# Replacements in a nanobody against a Bacteroidota RNA methyltransferase

The target is an RNA methyltransferase from Bacteroidota, possibly a single domain of it: MQKLPHNDIVRISPNNLSTTERHPIVLLLDNIRSAHNVGSSLRSADGALIEQVILSGYSPSPDHKSAMKTALGAQDFVPWTQSVDPAQTIRDYKKKGYIIAALEITDSPTQVDELSMSHFPLLLIAGNEVNGVSDEIMNLCDLSIEIPQYGAKQSLNVSVAVGIALFNLVERYRSFAQPNLV

The starting binder is a nanobody (VHH) of 125 residues: QVQLQESGGGLVQPGGSLRLSCAASGLTDNIWAMGWFRQAPGKEREFVAMIKWIGGYTDYADSVKGRFTISRDNGKNTVYLQMDSLKPEDTAVYYCAAAFLYSRDLQGPSTYSSWGQGTQVTVSS

Backbone model:
């Protein structure tokens, strides 16, 4: 087996992204301190072909130089917006029929493989690198998604957790959206 | 995938009320949304109301907004359509429908792949 050269890797043309149907997942990055983590999360959001990324609180802008270093152009391909009031943004998404999920360790976690089609469209919230998702935001969530930890550390870097969660959610969603075989 | 059974239709005077029920059985865990459609004689089936299975999101046809309310009973896998302030133009066969896949076209009948047999609603003096 051989590695594919970068020029042989087939991807959706940037010109076609505006008309491509995206997976029904929105990512809210609330109070992310590191521009590096914002950029890495955007790269994961592009790879997972999600609907949108929302930045709130003191999360750095995706066009910040440090975020662009880790996003590697993904900031130009993934729709993103800023929110001044994340609690109101979450309420607006609830009114649109989104299920609100915190990416957090709680006493009642939901595993991605327990989700059904009715859990989509979904808004996933990732919080501060130190404090996680705030209690105010947690009170607005319908469920929490945990990435199980089996090693010595209690948690992952937030951008790593986002990457794992987004791709697990996409795989779960795609398991339902199979074409009719007849 | 699921079997849908409507009930609660009948004859009612203008300004009256009816409550339709749709009982879902079978593989109900995979439902994304349920809705009500109606078909008057000689007309095409039209959207009335829908509810997402989880989260409680609802949508209504403009012609019934403020008069009809869709709701769900989680424990019984039952969806209700409360119809108030009924008009003669509400006369139709009402069909319950279920969707199993996410769609942005919430009012389109092609989004819904399972259908009930229908229940007649007649509004006349």
């Amino acid at each position: 087996m051989q590695k594919l050269p970068h020029n042989d890797i087939v991807r959706i043309s940037p010109n076609n992204l505006s008309t491509t149907e995206r997976h029904p997942i929105v990512l809210l990055l609330d109070n992310i301190r590191s521009a590096h983590n914002v950029g890495s999360s955007l790269r994961s959001a592009d790879g997972a072909l999600i609907e949108q990324v929302i930045l709130s609180g003191y999360s750095p802008s995706p066009d910040h130089k440090s975020a662009m270093k880790t996003a590697l152009g993904a900031q130009d391909f993934v729709p993103w917006t800023q929110s001044v009031d994340p609690a109101q943004t979450i309420r607006d998404y609830k009114k649109k029929g989104y299920i609100i999920a915190a990416l957090e360790i709680t006493d009642s976690p939901t595993q991605v493989d327990e989700l059904s089609m009715s859990h989509f469209p979904l808004l996933l919230i990732a919080g501060n690198e130190v404090n996680g998702v705030s209690d105010e935001i947690m009170n607005l969530c319908d469920l929490s998604i945990e990435i199980p930890q089996y090693g010595a550390k209690q948690s992952l870097n937030v951008s790593v957790a986002v990457g794992i969660a987004l791709f697990n959610l996409v795989e779960r969603y795609r398991s339902f959206a199979q074409p009719n075989l007849v | 995938q699921v079997q849908l059974q409507e009930s609660g239709g009948g004859l009612v005077q203008p300004g009256g009320s009816l409550r339709l029920s749709c009982a879902a059985s079978g593989l109900t865990d995979n439902i994304w949304a349920m809705g009500w459609f109606r078909q008057a004689p000689g007309k095409e089936r039209e959207f009335v109301a829908m509810i997402k299975w989880i989260g409680g999101y609802t949508d209504y046809a403009d012609s019934v907004k403020g008069r009809f309310t869709i709701s769900r009973d989680n424990g019984k896998n039952t969806v209700y359509l409360q119809m108030d302030s009924l008009k003669p133009e509400d006369t139709a066969v009402y069909y319950c429908a279920a969707a199993f896949l996410y769609s942005r076209d919430l009012q389109g009948p092609s989004t819904y792949s399972s259908w009930g047999q229908g229940t007649q609603v007649t509004v006349s003096s």

The site on the target includes a lysine-rich helix end and the residues after it (Lys94 to Ile99), the stretch from Ser116 to Pro121, and a helix bearing Arg172, Tyr173 and Phe176. Pro24, Glu51 and Pro179 complete it from loops. Numbering is sequential along each chain and follows no antibody scheme, and CDR1, CDR2 and CDR3 are the nanobody's binding loops.

All structures and outcomes here are computed predictions, judged at the interface, and none is measured. Each mutant is made from the parent sequence, meaning the best design so far. At first this is the starting design, which has no reliably predicted position on the target.

## Y57D

Y57D probably gives a worse binder than the parent sequence. It exchanges an aromatic ring in CDR2 for a short, negatively charged side chain. Neither design is placed with confidence, so no contact explains the loss, and Tyr57 stays.

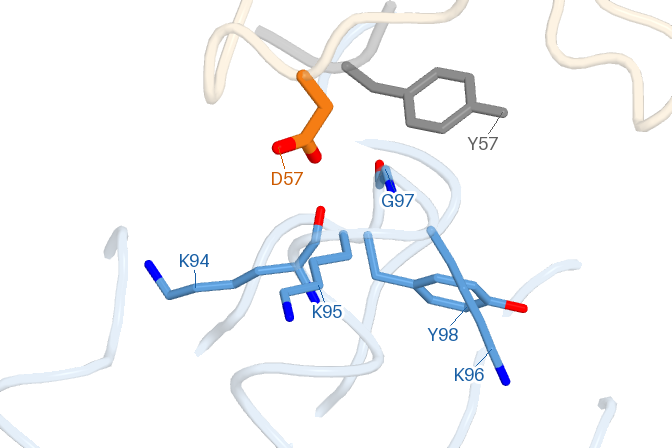
Y57D near target Lys94 to Tyr98, with the old side chain gray, the new one orange and target residues blue. These views use one predicted model apiece and draw its polar contacts as dashes; the text goes by what most predictions agree on, which may be fewer bonds.

## Y102W

Against the target, the Y102W form is predicted to perform worse than the parent sequence. This CDR3 position remains aromatic but takes a larger ring system. The binding mode is still unresolved, leaving the cause open, and the replacement is dropped.

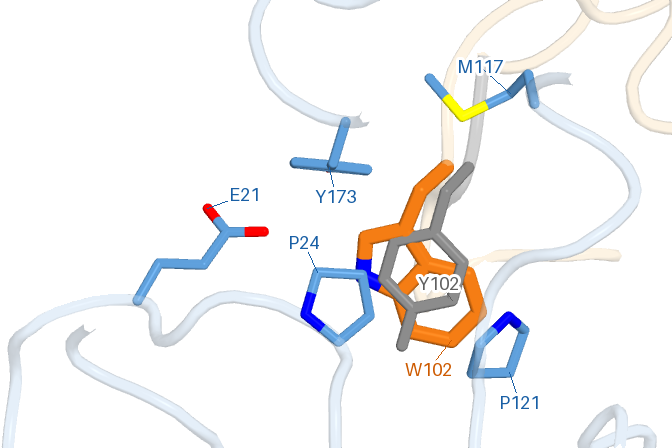
Y102W with target Pro24, Met117, Pro121 and Tyr173.

## Y102D

Y102D amounts to a predicted setback. The same CDR3 position loses its ring and gains a negative charge, with no dependable placement before or after to interpret. The parent sequence keeps its tyrosine.

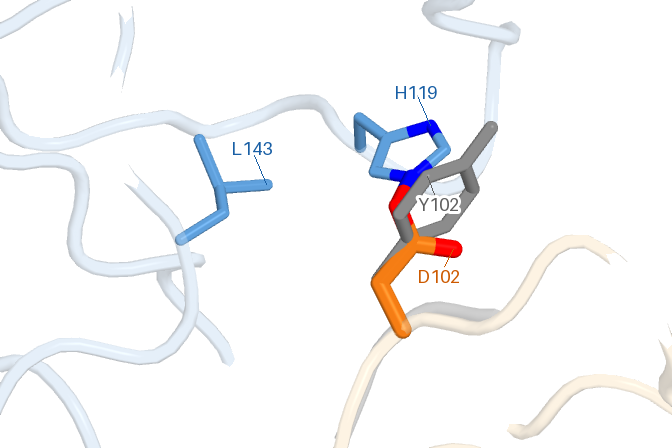
Y102D near target His119 and Leu143, with the old binder laid onto the new pose.

## D29E/K52Q

Modelling D29E/K52Q suggests poorer binding to the target. One replacement lengthens an acidic side chain in CDR1, and the other removes a positive charge from CDR2. The structures are too uncertain to supply contacts and the two effects cannot be separated. Neither replacement is kept.

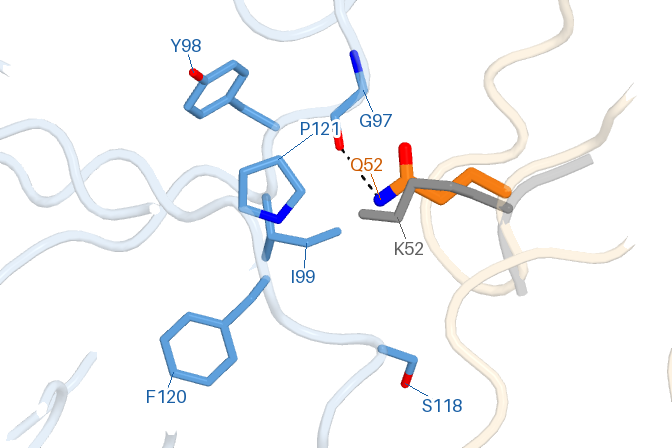
K52Q with target Gly97, Tyr98, Ile99 and Ser118.

## F100N/Y102R

Versus the parent sequence, F100N/Y102R is expected to bind worse. Two aromatic residues in CDR3 give way to an amide and a positive charge. The loss of nonpolar surface may matter, but there is no trustworthy pose to support that idea. The starting design remains the parent sequence.

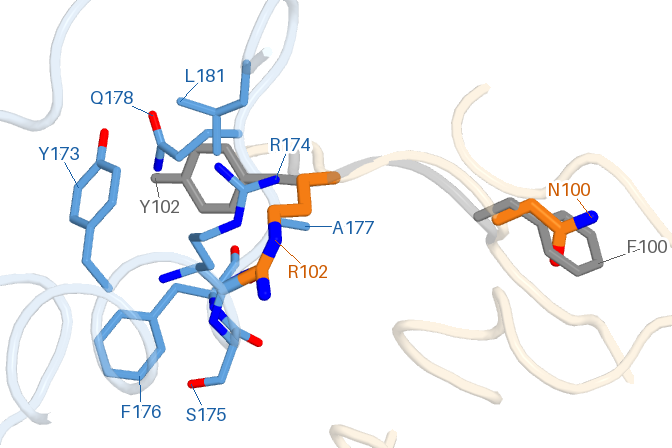
F100N/Y102R near target Tyr173 to Gln178, with the old binder laid onto the new pose.

## I31L

I31L is predicted to make the nanobody bind better. The binder now takes a defined position on the target, in which Leu31 of CDR1 only grazes target Ser118.

So slight a contact does not explain the gain. Leucine and isoleucine are equal in size, but isoleucine branches right beside the backbone, and moving that branch outward may let CDR1 adopt a shape that suits the site. I31L is carried forward.

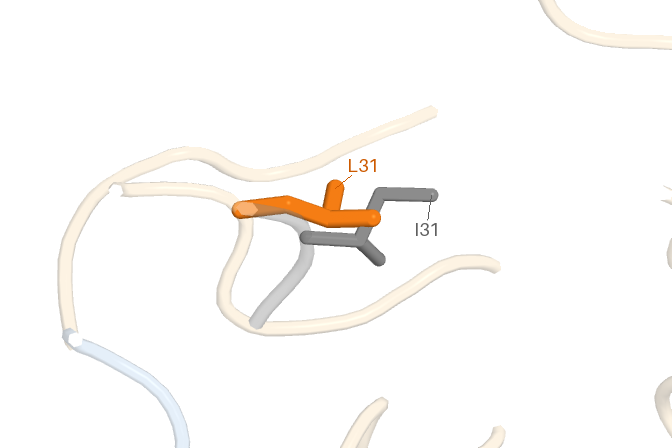
I31L, with no target residue close enough to be drawn.

## G55S/L101V

G55S/L101V probably makes a far worse binder. In the parent sequence, Gly55 of CDR2 brushes target Ile99, and Leu101 of CDR3 rests against target Ala177. The mutant can no longer be placed reliably.

Serine adds bulk and restricts the backbone where glycine leaves it free, while valine has less reach than leucine. Either change could be responsible, and both are discarded.

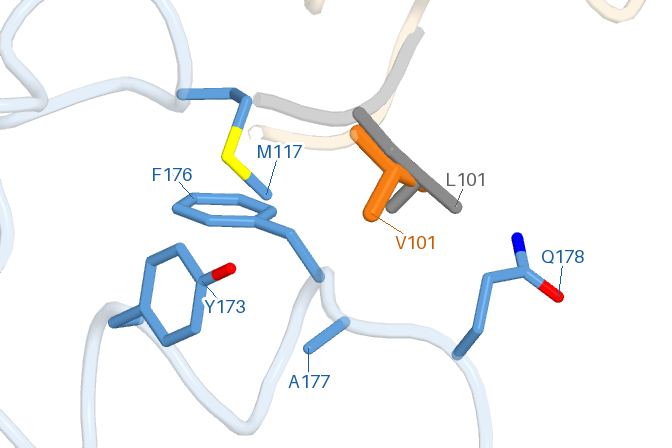
L101V with target Met117, Tyr173, Phe176 and Ala177.

## G55E

In the prediction, the G55E form performs far worse than the parent sequence. The light contact between binder Gly55 and target Ile99 gives way to an unresolved binding mode.

This time the loss belongs to position 55 alone. Both mutants that put a side chain here fare badly, which suggests that CDR2 needs glycine's small size or backbone freedom. Gly55 stays.

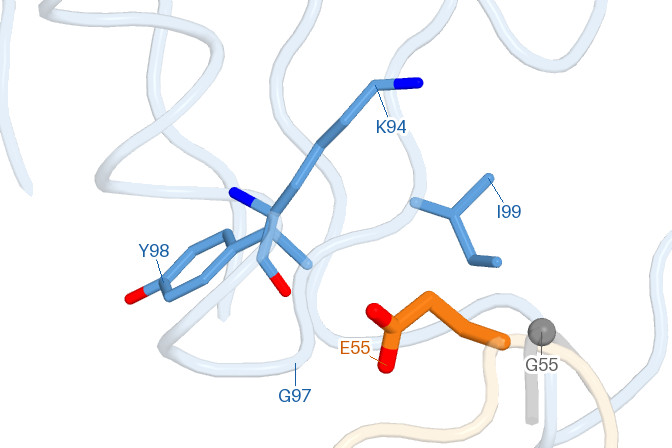
G55E with target Lys94, Gly97, Tyr98 and Ile99.

## N30D/L31F

The computed result for N30D/L31F is a setback. Binder Asn30 lies against target Phe176, whereas Asp30 merely skims target Ser116. Phe31, like Leu31, hardly reaches target Ser118.

Elsewhere, binder Trp32, Trp53 and Ile54 all lose their backbone hydrogen bonds to target Ser118. The pair of replacements seems to shift the seating of both CDR1 and CDR2, though neither can be singled out. The parent sequence is unchanged.

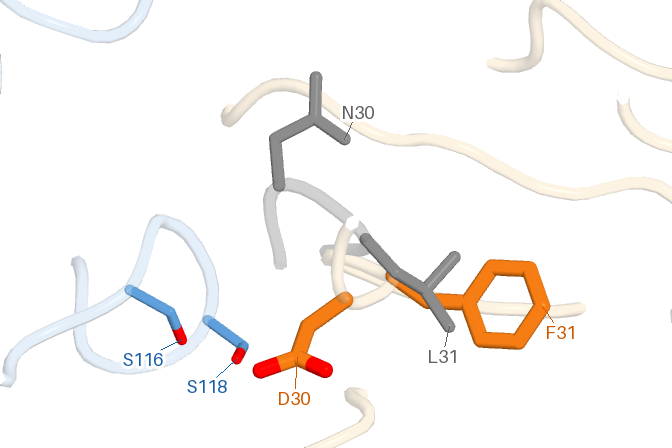
N30D/L31F near target Ser116 and Ser118, with the old binder laid onto the new pose.

## D29G/Y102R

Modelling D29G/Y102R points to much poorer binding. In the parent sequence, Asp29 lightly touches target Ser116 and Met117, and Tyr102 sits against target Pro24, Pro121 and Tyr173. The mutant has no settled position.

A patch of proline and tyrosine rings plausibly suits an aromatic partner better than a charged arginine. Glycine at position 29 may also loosen CDR1, so the cause is not isolated. Both replacements are dropped.

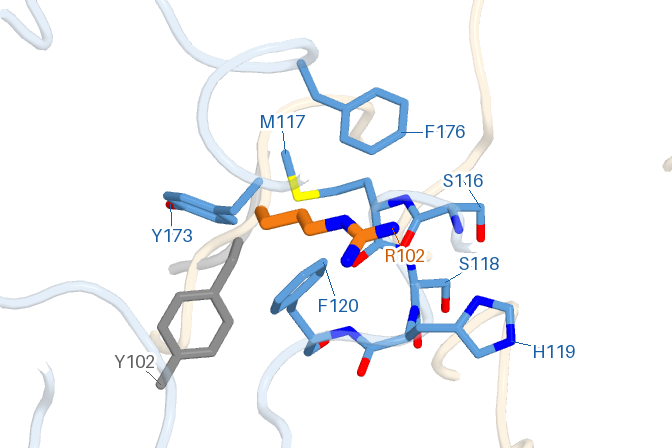
Y102R near target Ser116 to Phe120, Tyr173 and Phe176, with the mutant laid onto the earlier design's pose.

## Y57F/L101Y

Compared with the parent sequence, Y57F/L101Y is predicted to bind better. Binder Phe57 lies along target Lys95, Lys96 and Gly97 just as tyrosine does, so this contact does not need the hydroxyl. Lysines offer long hydrocarbon stems as well as charge, and a ring can rest on them.

In CDR3, the contact of Leu101 with target Ala177 is exchanged for contacts of Tyr101 with target Gln178 and Pro179. The ring's longer reach may help, but the gain belongs to the pair, and both replacements join the parent sequence.

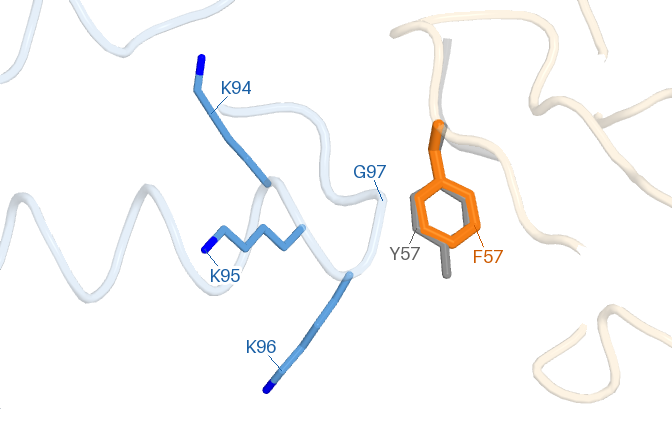
Y57F with target Lys94, Lys95, Lys96 and Gly97.

## Y102F

Y102F is expected to improve the nanobody's binding. In the current parent sequence, Tyr102 contacts target Pro24 and Pro121. Phe102 keeps both and also meets target Tyr173.

Removing the hydroxyl probably lets the ring settle more easily into this largely nonpolar patch. A preference for a plain ring of moderate size also fits the losses with tryptophan, aspartate and arginine, although those arise in other backgrounds and arginine is never tested alone. Y102F is carried forward.

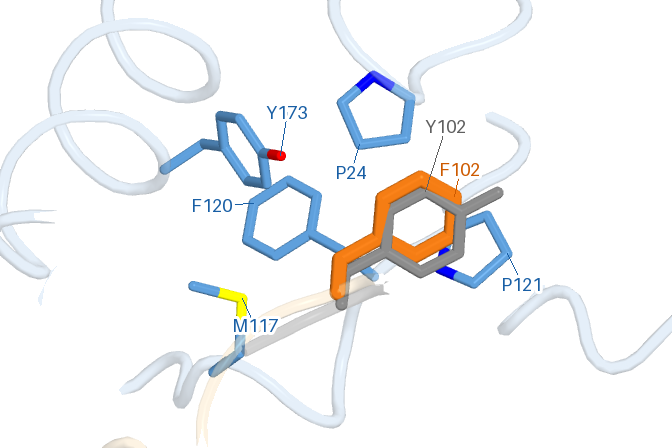
Y102F with target Pro24, Met117, Phe120, Pro121 and Tyr173.

## W32F/W53H

W32F/W53H is probably a worse binder. Phe32 in CDR1 preserves the packing against target Met117 and Ser118, and both replaced residues keep their backbone hydrogen bonds to Ser118. However, phenylalanine lacks tryptophan's ring NH, and the hydrogen bond from binder Trp32 to the backbone of target Phe120 disappears. Binder Asn30 also loses contact with target Phe176.

Binder Phe102 gains contacts with target Met117 and Phe120, and binder Arg104 gains a hydrogen bond to target Tyr98, but these do not compensate. The missing Trp32 bond is a plausible cause, though the smaller ring at position 53 in CDR2 may contribute. Both tryptophans stay.

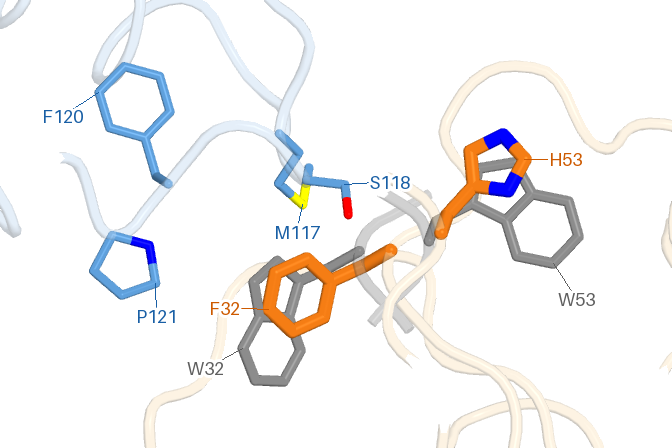
W32F/W53H with target Met117, Ser118, Phe120 and Pro121.

## L31N

Against the target, the L31N form is predicted to do far worse than the parent sequence. Binder Leu31 makes only glancing contact with target Met117 and Ser118, yet a polar amide of similar size leaves the nanobody without a dependable pose. The leucine may act mainly by supporting the shape of CDR1, and it is retained.

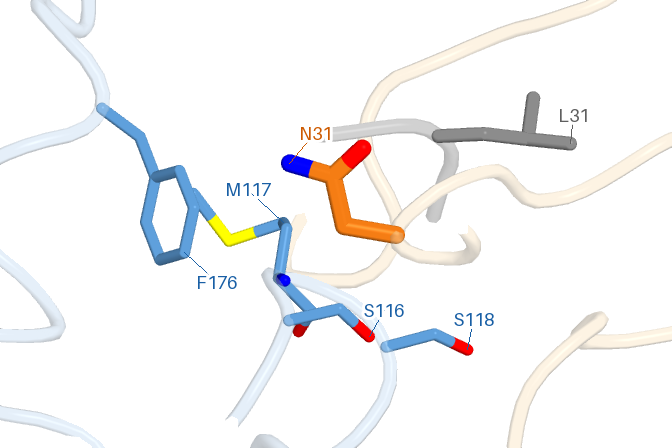
L31N near target Ser116, Met117, Ser118 and Phe176, with the mutant laid onto the earlier design's pose.

## L31D

L31D comes out as a large predicted setback. The same faint contacts with target Met117 and Ser118 again give way to an uncertain placement.

Aspartate and asparagine branch where leucine does but are polar, while isoleucine is nonpolar but branches earlier. Phenylalanine, tested only alongside N30D, also falls short. Position 31 therefore appears to need both the shape and the nonpolar character of leucine, which stays.

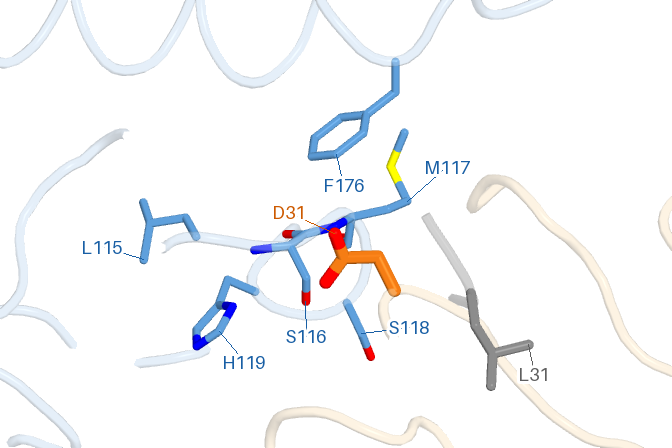
L31D near target Leu115 to His119 and Phe176, with the mutant laid onto the earlier design's pose.

## I54V/A99K

Modelling I54V/A99K suggests better binding to the target. Val54 in CDR2 keeps isoleucine's backbone hydrogen bond to target Ser118 and its packing against Ser118 and His119, and adds a contact with target Ile99. Binder position 99, in CDR3, has no consistent target contact as either alanine or lysine.

CDR1 changes too. Binder Asp29 now rests against target Ser116 and Phe176 and forms a salt bridge with target Arg172, while binder Asn30 leaves Phe176. The loops may be seated a little differently, but which replacement causes this is unknown. Both are carried forward.

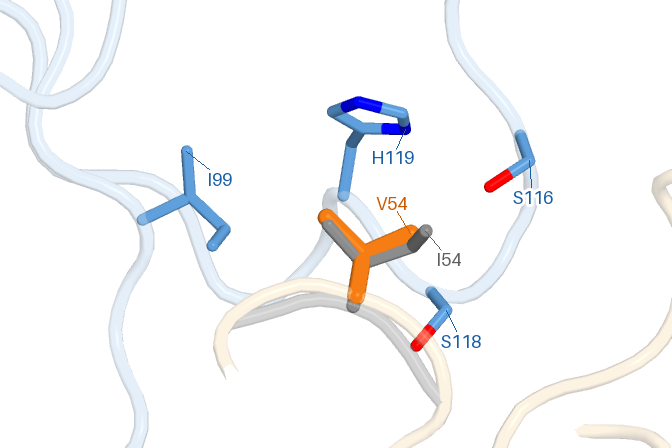
I54V with target Ile99, Ser116, Ser118 and His119.

## Y101F

Versus the parent sequence, Y101F is predicted to bind about equally well. Binder Tyr101 lies against target Pro179. Phe101 contacts both Gln178 and Pro179, and binder Asn30 regains target Phe176.

The added contacts bring no clear benefit, and the hydroxyl appears dispensable when the ring is present. The parent sequence keeps Tyr101.

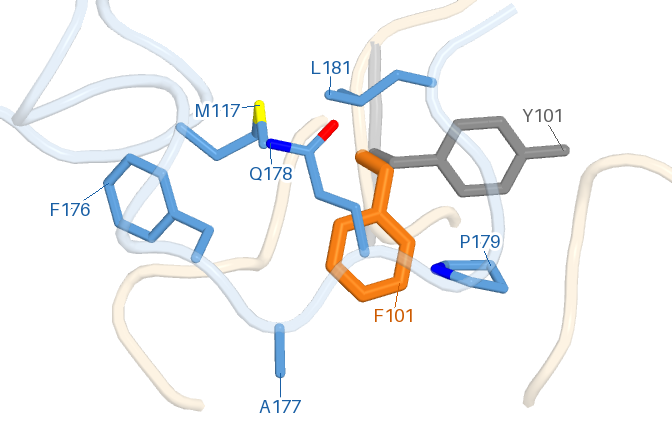
Y101F with target Met117, Phe176 to Pro179 and Leu181.

## D29E/W32K

D29E/W32K is expected to make the nanobody bind far worse. In the parent sequence, Asp29 contacts target Ser116 and Phe176, pairs backbone to backbone with target Met117, and forms the salt bridge with target Arg172. Binder Trp32 covers target Met117 and Ser118 and forms hydrogen bonds to Ser118 and the Phe120 backbone. The mutant has no reliable binding mode.

A flexible, charged lysine is unlikely to stand in for tryptophan's broad ring, and glutamate may carry its charge too far for the salt bridge. Their separate costs are unknown, and neither is kept.

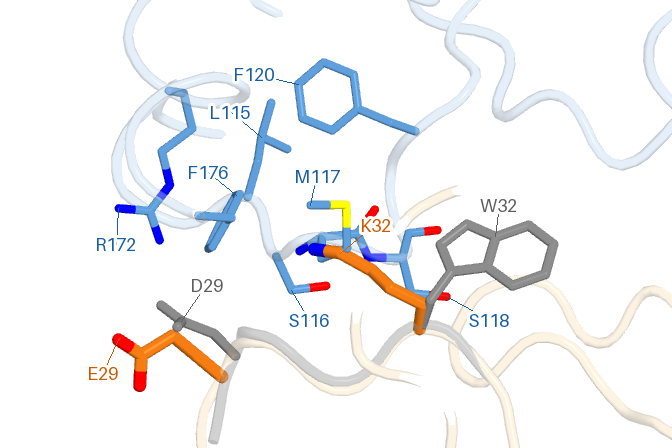
D29E/W32K near target Ser116, Met117, Ser118, Phe120, Arg172 and Phe176, with the mutant laid onto the earlier design's pose.

## I31L/I54V/Y57F/A99K/L101Y/Y102F

The best design overall combines these six replacements: QVQLQESGGGLVQPGGSLRLSCAASGLTDNLWAMGWFRQAPGKEREFVAMIKWVGGFTDYADSVKGRFTISRDNGKNTVYLQMDSLKPEDTAVYYCAAKFYFSRDLQGPSTYSSWGQGTQVTVSS

It is predicted to bind far better than the starting design, and its interface is modelled with confidence.

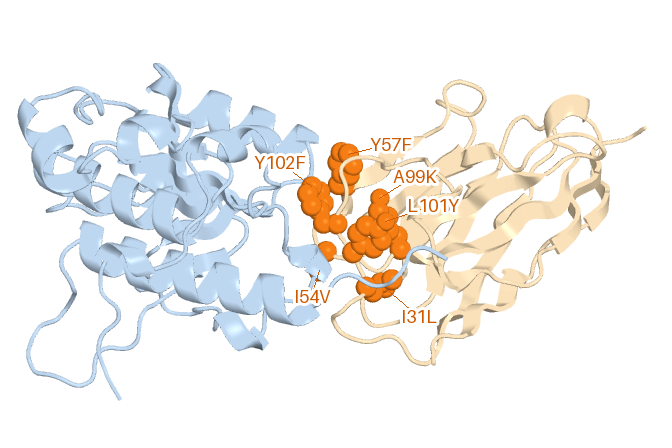
The whole final complex, with the target pale blue, the binder pale orange and the side chains that differ from the start as orange spheres.

## What the target wants from a binder

The predictions favor an interface centred on target Ser118, which forms hydrogen bonds with the backbones of binder Trp32, Trp53 and Val54. Tryptophan at position 32 supplies both a broad ring and a donor for the target Phe120 backbone, and a compact nonpolar valine at 54 fits against target Ile99 and His119. Binder Lys52 reaches the backbone of target Gly97 and Ser118. Charge pairs support this core: binder Asp29 meets target Arg172, and binder Arg104 meets target Glu51 while also bonding to target Tyr98.

Around the core, the predictions favor aromatic rings on the binder: Phe57 along target Lys95 to Gly97, tyrosine or phenylalanine at 101 against target Pro179, and Phe102 on target Pro24 and Pro121. They also favor binder Leu31 and Gly55, which touch the target very little and probably shape the loops. Binder Lys99 has no demonstrated benefit of its own.

The predictions disfavor polar residues at binder position 31, added side chains at 55, charges in place of the interface rings, and CDR1 changes that disturb the hydrogen bonds to target Ser118.